Nanobody variants against a RelE/ParE family toxin

The surface this nanobody covers is mostly helical, a mix of charged side chains, glutamines and aliphatic residues, with a short loop and a hydrophobic piece of strand alongside. It lies near the N-terminus of the target, a type II toxin-antitoxin system RelE/ParE family toxin from Bacteroidota. None of these binders has been made or assayed, so structures and outcomes alike are predictions.

Target sequence: MEITVRKSFVKELQKLPSKIQQSVREILDELEQALDLESSGVDYKYMEGQKKGQNYYRIRVGGWRMGVEYKPPVDEQTAAAIVITILSRGDIYKKFPPK

Starting nanobody: EVQLVESGGGVVQPGGSLRLSCAASGFTFSSYDMSWVRQAPGKGPEWVSSIMGSGYLTLYADSVKGRFTISRDNSKNTLYLQMNSLRPEDTALYYCARDSKSGKPGEYDYSSQGTLVTVSS

Computed backbone of the complex, before any changes:
């Protein structure tokens, strides 16, 4: 699928240990190769309480979570994920999804 | 035939800078993540930095964060490593590597021969 990253995610990731950065790379490579989120093999979970038309997930990376917006494949359009943030397990449920 | 040819190594004083280049041929460069790896005398290989195929994300080892910058020019099939604020512990053989598509970190299917970087007063 197509991957886009927010500048905020890049800044947050660069502050994290290199082990976490390597794990994020592996996950993003798996997503790029996958046709959809379900076939990617990543540890994802739908974020509860979303508005209609939103499609936010979190992806587990050790003690950290990536907040993403997922666009499923539709007709001839390739699936896409927008990587918005990476936060601790506790913080992801407080700060994501964005209001 | 896949080829990776690096250049730019040499001897510099502590605090100095070097820029490494890696010319790639024989494959679709933009389809692969690329890495710089170093090996100090008497030690095993150490991952330094990686860049995603399209260049949207760069990653760094803790030991080099804020000092090294990886970049790529997909129109020239060239990978770069800008090394600033060099320290004696950065002394190593530096080589570029094509990351394996198996998805395992640190797995490379091709690597260059390496260029020596020596940081000494």
């Amino acid at each position: 699928m197509e991957i886009t990253v927010r500048k905020s995610f890049v800044k947050e990731l660069q502050k994290l240990p290199s082990k976490i950065q390597q794990s994020v790379r592996e996950i993003l490579d798996e997503l790029e190769q996958a046709l959809d989120l379900e076939s990617s093999g990543v540890d994802y979970k739908y974020m509860e309480g979303q508005k209609k038309g939103q499609n936010y997930y979190r992806i587990r990376v050790g003690g950290w979570r990536m907040g993403v917006e997922y666009k499923p494949p539709v007709d001839e359009q390739t699936a896409a994920a927008i990587v918005i943030t990476i936060l601790s397990r506790g913080d992801i449920y407080k700060k994501f999804p964005p209001k | 035939e896949v080829q990776l040819v690096e250049s730019g190594g040499g001897v510099v004083q502590p605090g100095g800078s070097l820029r490494l280049s890696c010319a790639a041929s024989g494959f679709t460069f933009s389809s692969y993540d690329m890495s710089w790896v170093r090996q100090a005398p008497g030690k095993g290989p150490e991952w330094v930095s990686s860049i995603m195929g399209s260049g949207y994300l760069t990653l760094y080892a803790d030991s080099v964060k804020g000092r090294f910058t990886i970049s790529r020019d997909n129109s020239k099939n060239t990978l770069y490593l800008q090394m600033n604020s060099l320290r004696p512990e950065d002394t190593a053989l530096y080589y570029c590597a094509r990351d394996s598509k198996s998805g395992k970190p640190g797995e490379y299917d091709y690597s260059s021969q390496g260029t020596l970087v020596t940081v000494s007063s």

Numbering is sequential along each chain, not by an antibody scheme. Each trial mutates the incumbent, meaning the best design so far, and is judged against it.

1. Ser50Val with Tyr56Gly: computed binding goes down. The binder's Tyr56 rests on target strand residues Ile3 and Val5 and hydrogen bonds to Glu32, whereas glycine only grazes Val5. Val50 makes fuller contact with target Arg25, but the binder's Trp47, Met52 and Tyr60 each lose an interaction. The missing ring is a plausible cause, though the mutations are not separated.

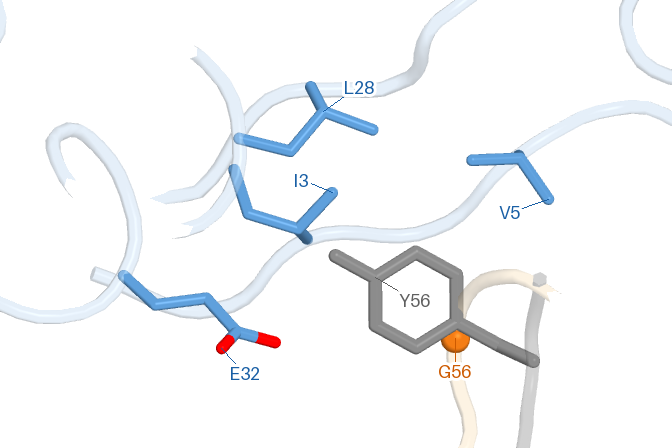
Tyr56Gly, with the old side chain in gray, the new residue in orange, and target Ile3, Val5, Leu28 and Glu32 in blue. Dashes in these pictures mark polar contacts in a single prediction; the description keeps to bonds found in a majority of the models.

2. Asp33Lys with Tyr56Leu is predicted to be very damaging. Lysine should relieve the repulsion between binder Asp33 and target Asp29, but leucine cannot reproduce the tyrosine's hydrogen bond. The variant has no reliably modelled placement, so contacts cannot assign the blame.

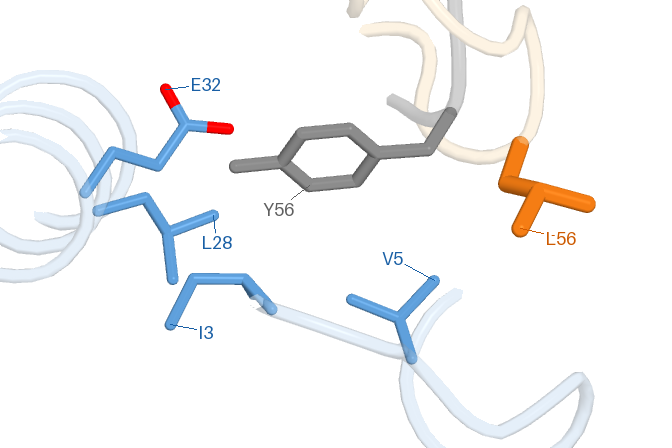
Tyr56Leu beside target Ile3, Val5, Leu28 and Glu32.

3. Met52Leu with Leu57Arg sends computed binding sharply down. In the incumbent, Met52 lies against target Arg25 and Leu57 against target Leu13. How the variant docks is uncertain, but putting a charge beside that hydrophobic leucine could well be costly.

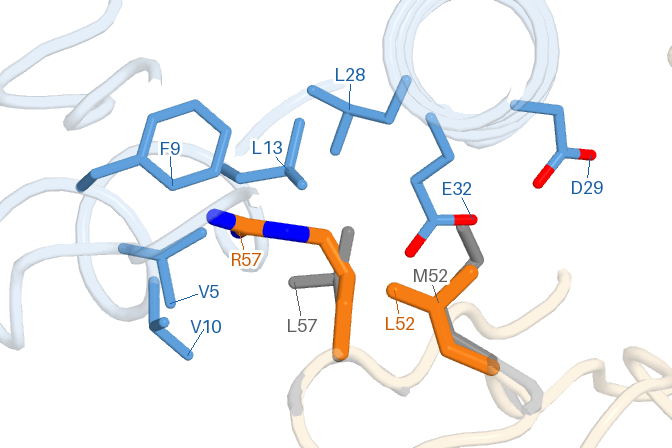
Leu57Arg and Met52Leu, overlaid on the earlier design's pose, near target Val10, Leu13, Leu28 and Glu32.

4. Met52His is predicted to be highly advantageous and becomes the incumbent. Methionine's contact with target Arg25 gives way to a hydrogen bond with Glu32, suggesting that a compact polar ring suits this acidic spot. The binder also resettles: Leu57 moves from target Leu13 to Arg25 and Leu28, Tyr60 meets target Gln14, and Lys101 loses its backbone hydrogen bond to target Gln33.

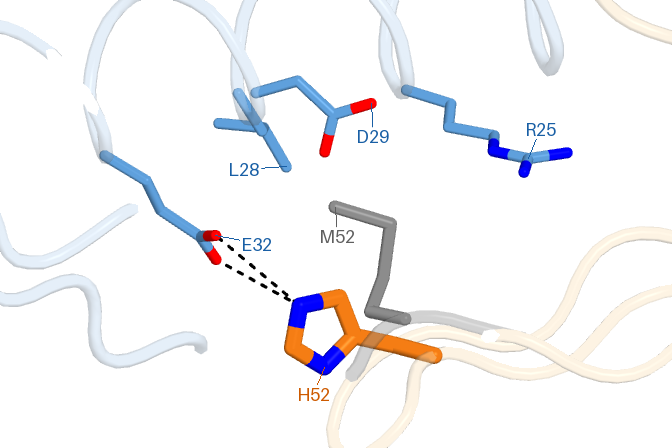
Met52His among target Arg25, Leu28, Asp29 and Glu32.

5. Thr58Ser leaves computed binding about level, and the incumbent stays. Serine still hydrogen bonds to target Gln14, now through its backbone. The binder's Pro105 gains some packing while Tyr56 and Leu57 lose some, so threonine's methyl group seems dispensable.

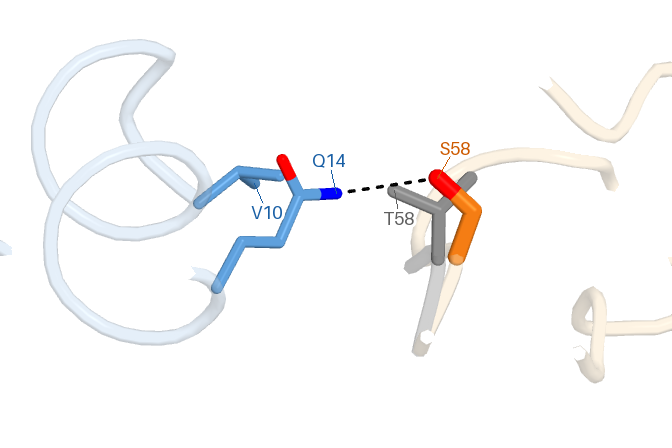
Thr58Ser next to target Val10 and Gln14.

6. With His52Asn and Leu59Asp, computed binding falls steeply. These replace the histidine bonded to target Glu32 and the leucine lying across target Gln21 and Arg25. No dependable pose emerges. Asparagine may not reach its partner, or burying a carboxylate may cost more than the nearby arginine repays.

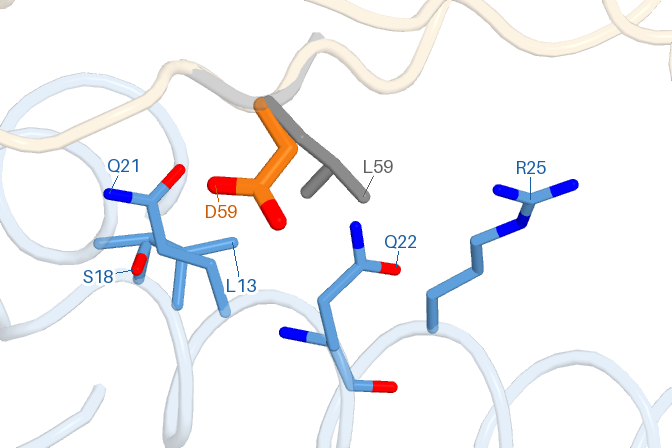
Leu59Asp, superimposed on the earlier design's pose, with target Leu13, Gln21, Gln22 and Arg25.

7. Asp33Asn with Leu57Val is predicted to be severely damaging. Asn33 turns the repulsion from target Asp29 into a hydrogen bond, but surrenders the incumbent's salt bridge from this position to target Arg25. Val57 also leaves Arg25, touching target Val5 and Leu28. A looser hold on the arginine may be the reason.

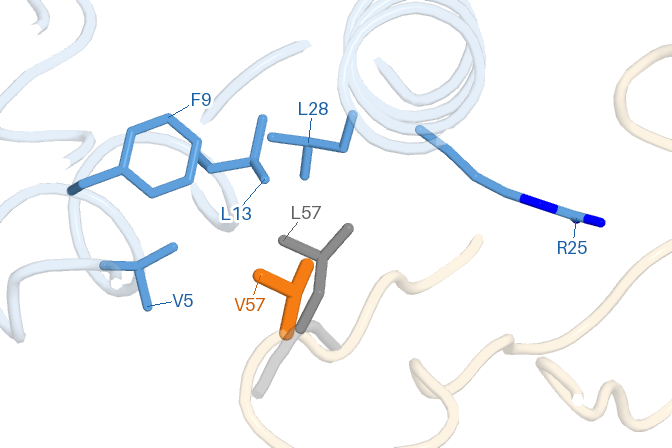
Leu57Val with target Val5, Leu13, Arg25 and Leu28.

8. Ser50Val with Leu57Met takes computed binding far down. Val50 settles against target Arg25, while Met57 lets go of it and keeps Leu28. The binder's Tyr56 loses its packing against target Ile3 and Glu32. New contacts with target Leu13 and Gln14 appear too, so the size of the drop is hard to explain.

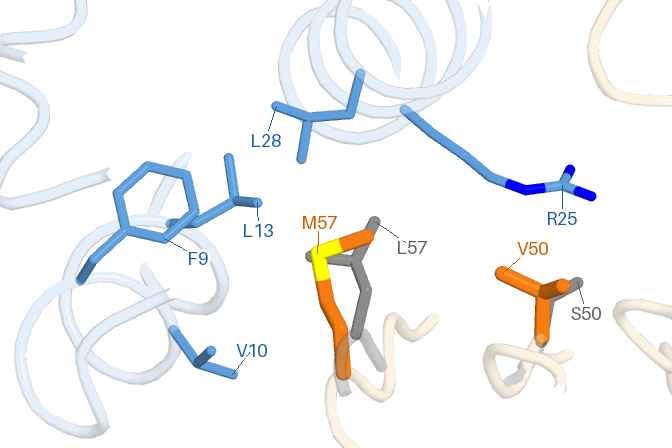
Leu57Met and Ser50Val near target Leu13, Arg25 and Leu28.

9. Asp33Trp with Thr58Ser: computed binding goes up, and both are carried forward. Tryptophan gives up the salt bridge but spreads over target Arg25 and Asp29, hydrogen bonding to the very carboxylate that repels aspartate. Ser58 only brushes target Gln14, and binder Leu57 returns to target Leu13. Since Thr58Ser alone is neutral in trial 5, the tryptophan probably supplies the gain.

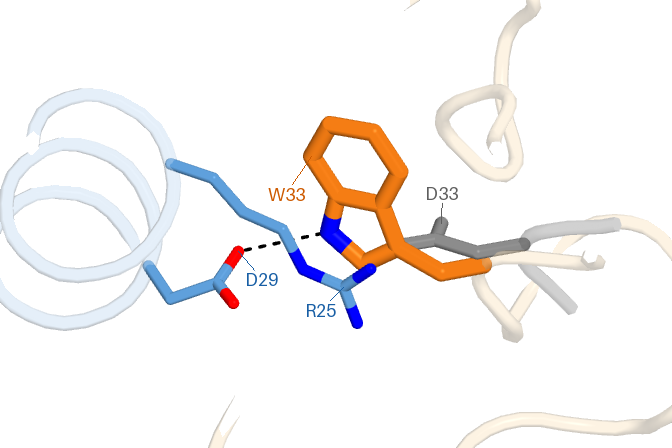
Asp33Trp facing target Arg25 and Asp29.

10. Ser35Gln with Pro105His is predicted to be damaging. Proline lies along target Gln22, Arg25 and Glu26, whereas histidine engages only Gln22, albeit with a hydrogen bond. Gln35 finds no lasting partner, and binder Asp99 loses packing against Arg25. The new bond may be poor compensation for covering less of the helix.

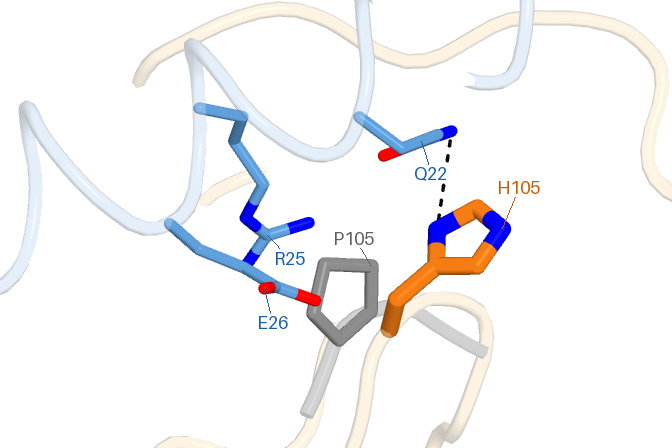
Pro105His alongside target Gln22, Arg25 and Glu26.

11. Leu57Ile is predicted to be tolerated, with no real change, so leucine stays. Isoleucine keeps the contact with target Leu13 and adds Phe9 and Leu28. This hydrophobic patch apparently accepts either isomer, and touching more residues brings no automatic benefit.

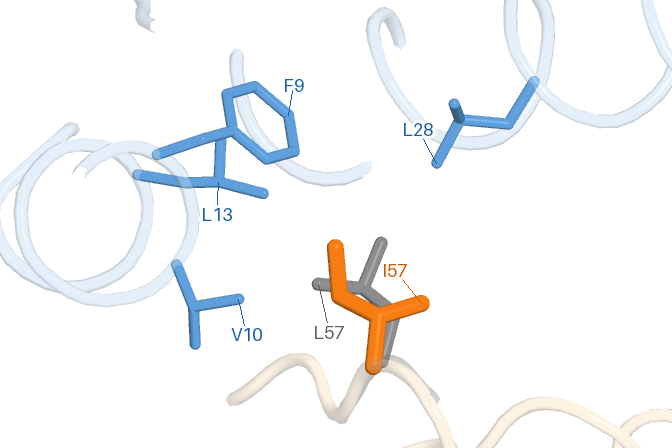
Leu57Ile amid target Phe9, Val10, Leu13 and Leu28.

12. Ser35Thr with Ser58Asp raises computed binding, giving a new incumbent. Asp58 hydrogen bonds to target Gln14 through both backbone and side chain. Its binder neighbors Leu57, Leu59 and Tyr60 gain contacts with target Val10, Leu13 and Gln14, respectively. Thr35, like serine, hardly reaches target Arg25. The contacts point toward Asp58, but neither mutation is tried alone.

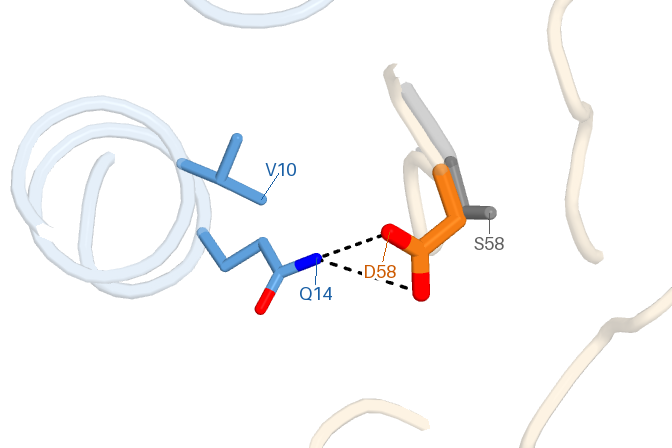
Ser58Asp with target Val10 and Gln14.

13. Asp99Glu lowers computed binding. The salt bridge to target Arg25 survives, with added packing, but binder Trp33 no longer lies against target Asp29. Perhaps the extra methylene crowds the arrangement around the arginine.

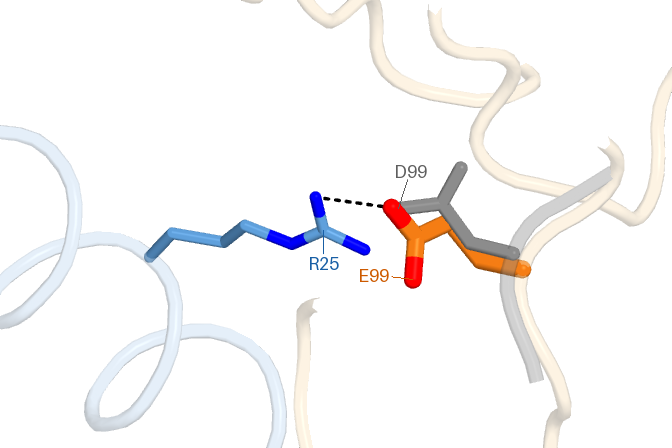
Asp99Glu opposite target Arg25.

14. Leu57Gly with Asp99Tyr is predicted to do heavy damage. Glycine all but abandons target Val10 and Leu13. Tyrosine leans on target Arg25 and hydrogen bonds to Gln22, but cannot form the salt bridge. The binder's Trp33 and Tyr56 lose interactions as well, and either mutation could be responsible.

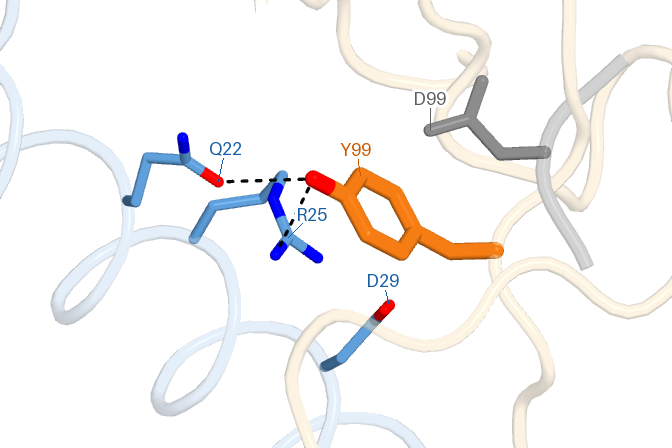
Asp99Tyr near target Gln22, Arg25 and Asp29.

15. His52Tyr drives computed binding down a long way. Tyrosine touches and hydrogen bonds to target Glu32 just as histidine does, so the trouble seems to lie with its neighbors. Binder Tyr56 loses its own bond to Glu32 and its contact with target Ile3, and Trp33 loses packing against target Asp29. The larger ring may be displacing them.

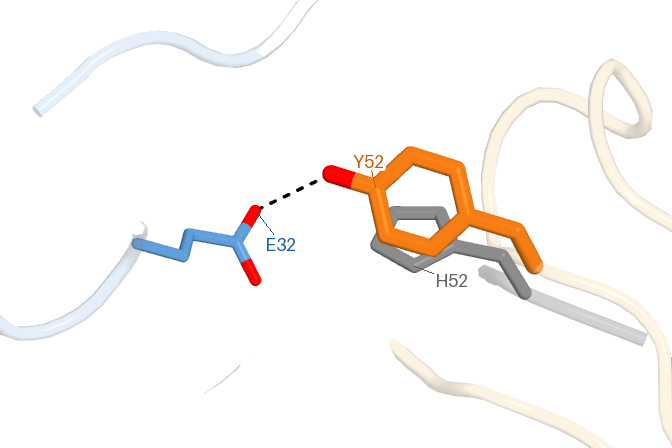
His52Tyr beside target Glu32.

16. Tyr56Phe with Asp58Glu is predicted to be damaging. Phenylalanine still covers target Ile3 and Val5 but has no hydroxyl for Glu32. Glu58 retains only the backbone bond to target Gln14, and binder Leu59 parts from target Leu13. Each mutation removes a hydrogen bond, so both may contribute.

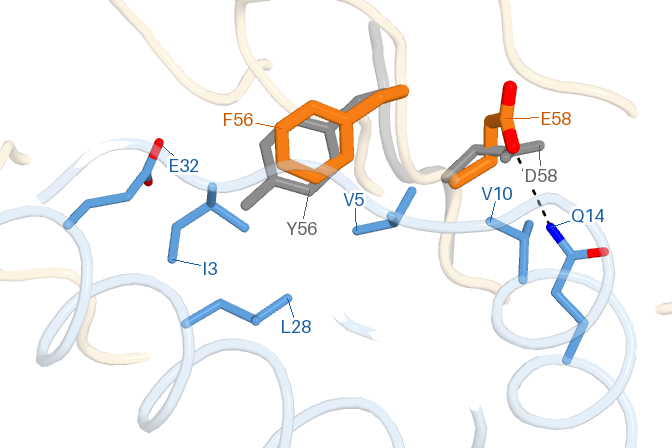
Tyr56Phe and Asp58Glu with target Ile3, Val5, Gln14 and Glu32.

The best design overall is the one from trial 12. It carries Asp33Trp, Ser35Thr, Met52His and Thr58Asp relative to the start, with much higher computed binding and a confidently modelled interface.

Final nanobody: EVQLVESGGGVVQPGGSLRLSCAASGFTFSSYWMTWVRQAPGKGPEWVSSIHGSGYLDLYADSVKGRFTISRDNSKNTLYLQMNSLRPEDTALYYCARDSKSGKPGEYDYSSQGTLVTVSS

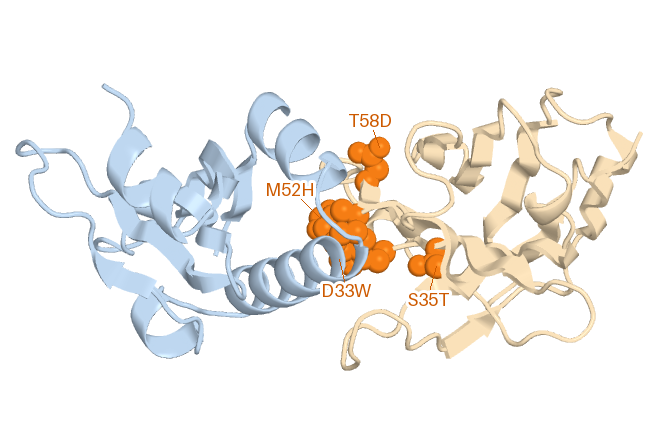
The whole final complex, with the target in pale blue, the binder in pale orange, and side chains that differ from the start as orange spheres.

What does this target want from a binder? Around target Arg25 and Asp29, the predictions favor a broad hydrogen-bonding ring at binder position 33 and a short acid at 99. At target Glu32 they favor compact His52 together with Tyr56, whose ring also covers the strand. Position 57 does best with leucine or isoleucine against target Leu13, and Asp58, introduced alongside Thr35, suits target Gln14. The binder's Leu59 and Pro105 supply nonpolar contact along the helix, while Trp47, Tyr60, Asp62 and Lys65, never varied here, complete the interface.

The predictions argue against enlarging His52 to tyrosine or lengthening Asp99 to glutamate, even though their own contacts survive. On the weaker evidence of paired mutations, they also discourage stripping the ring or hydroxyl from 56, placing a small, charged or flexible residue at 57, and using glutamine at 35, valine at 50, glutamate at 58, aspartate at 59 or histidine at 105.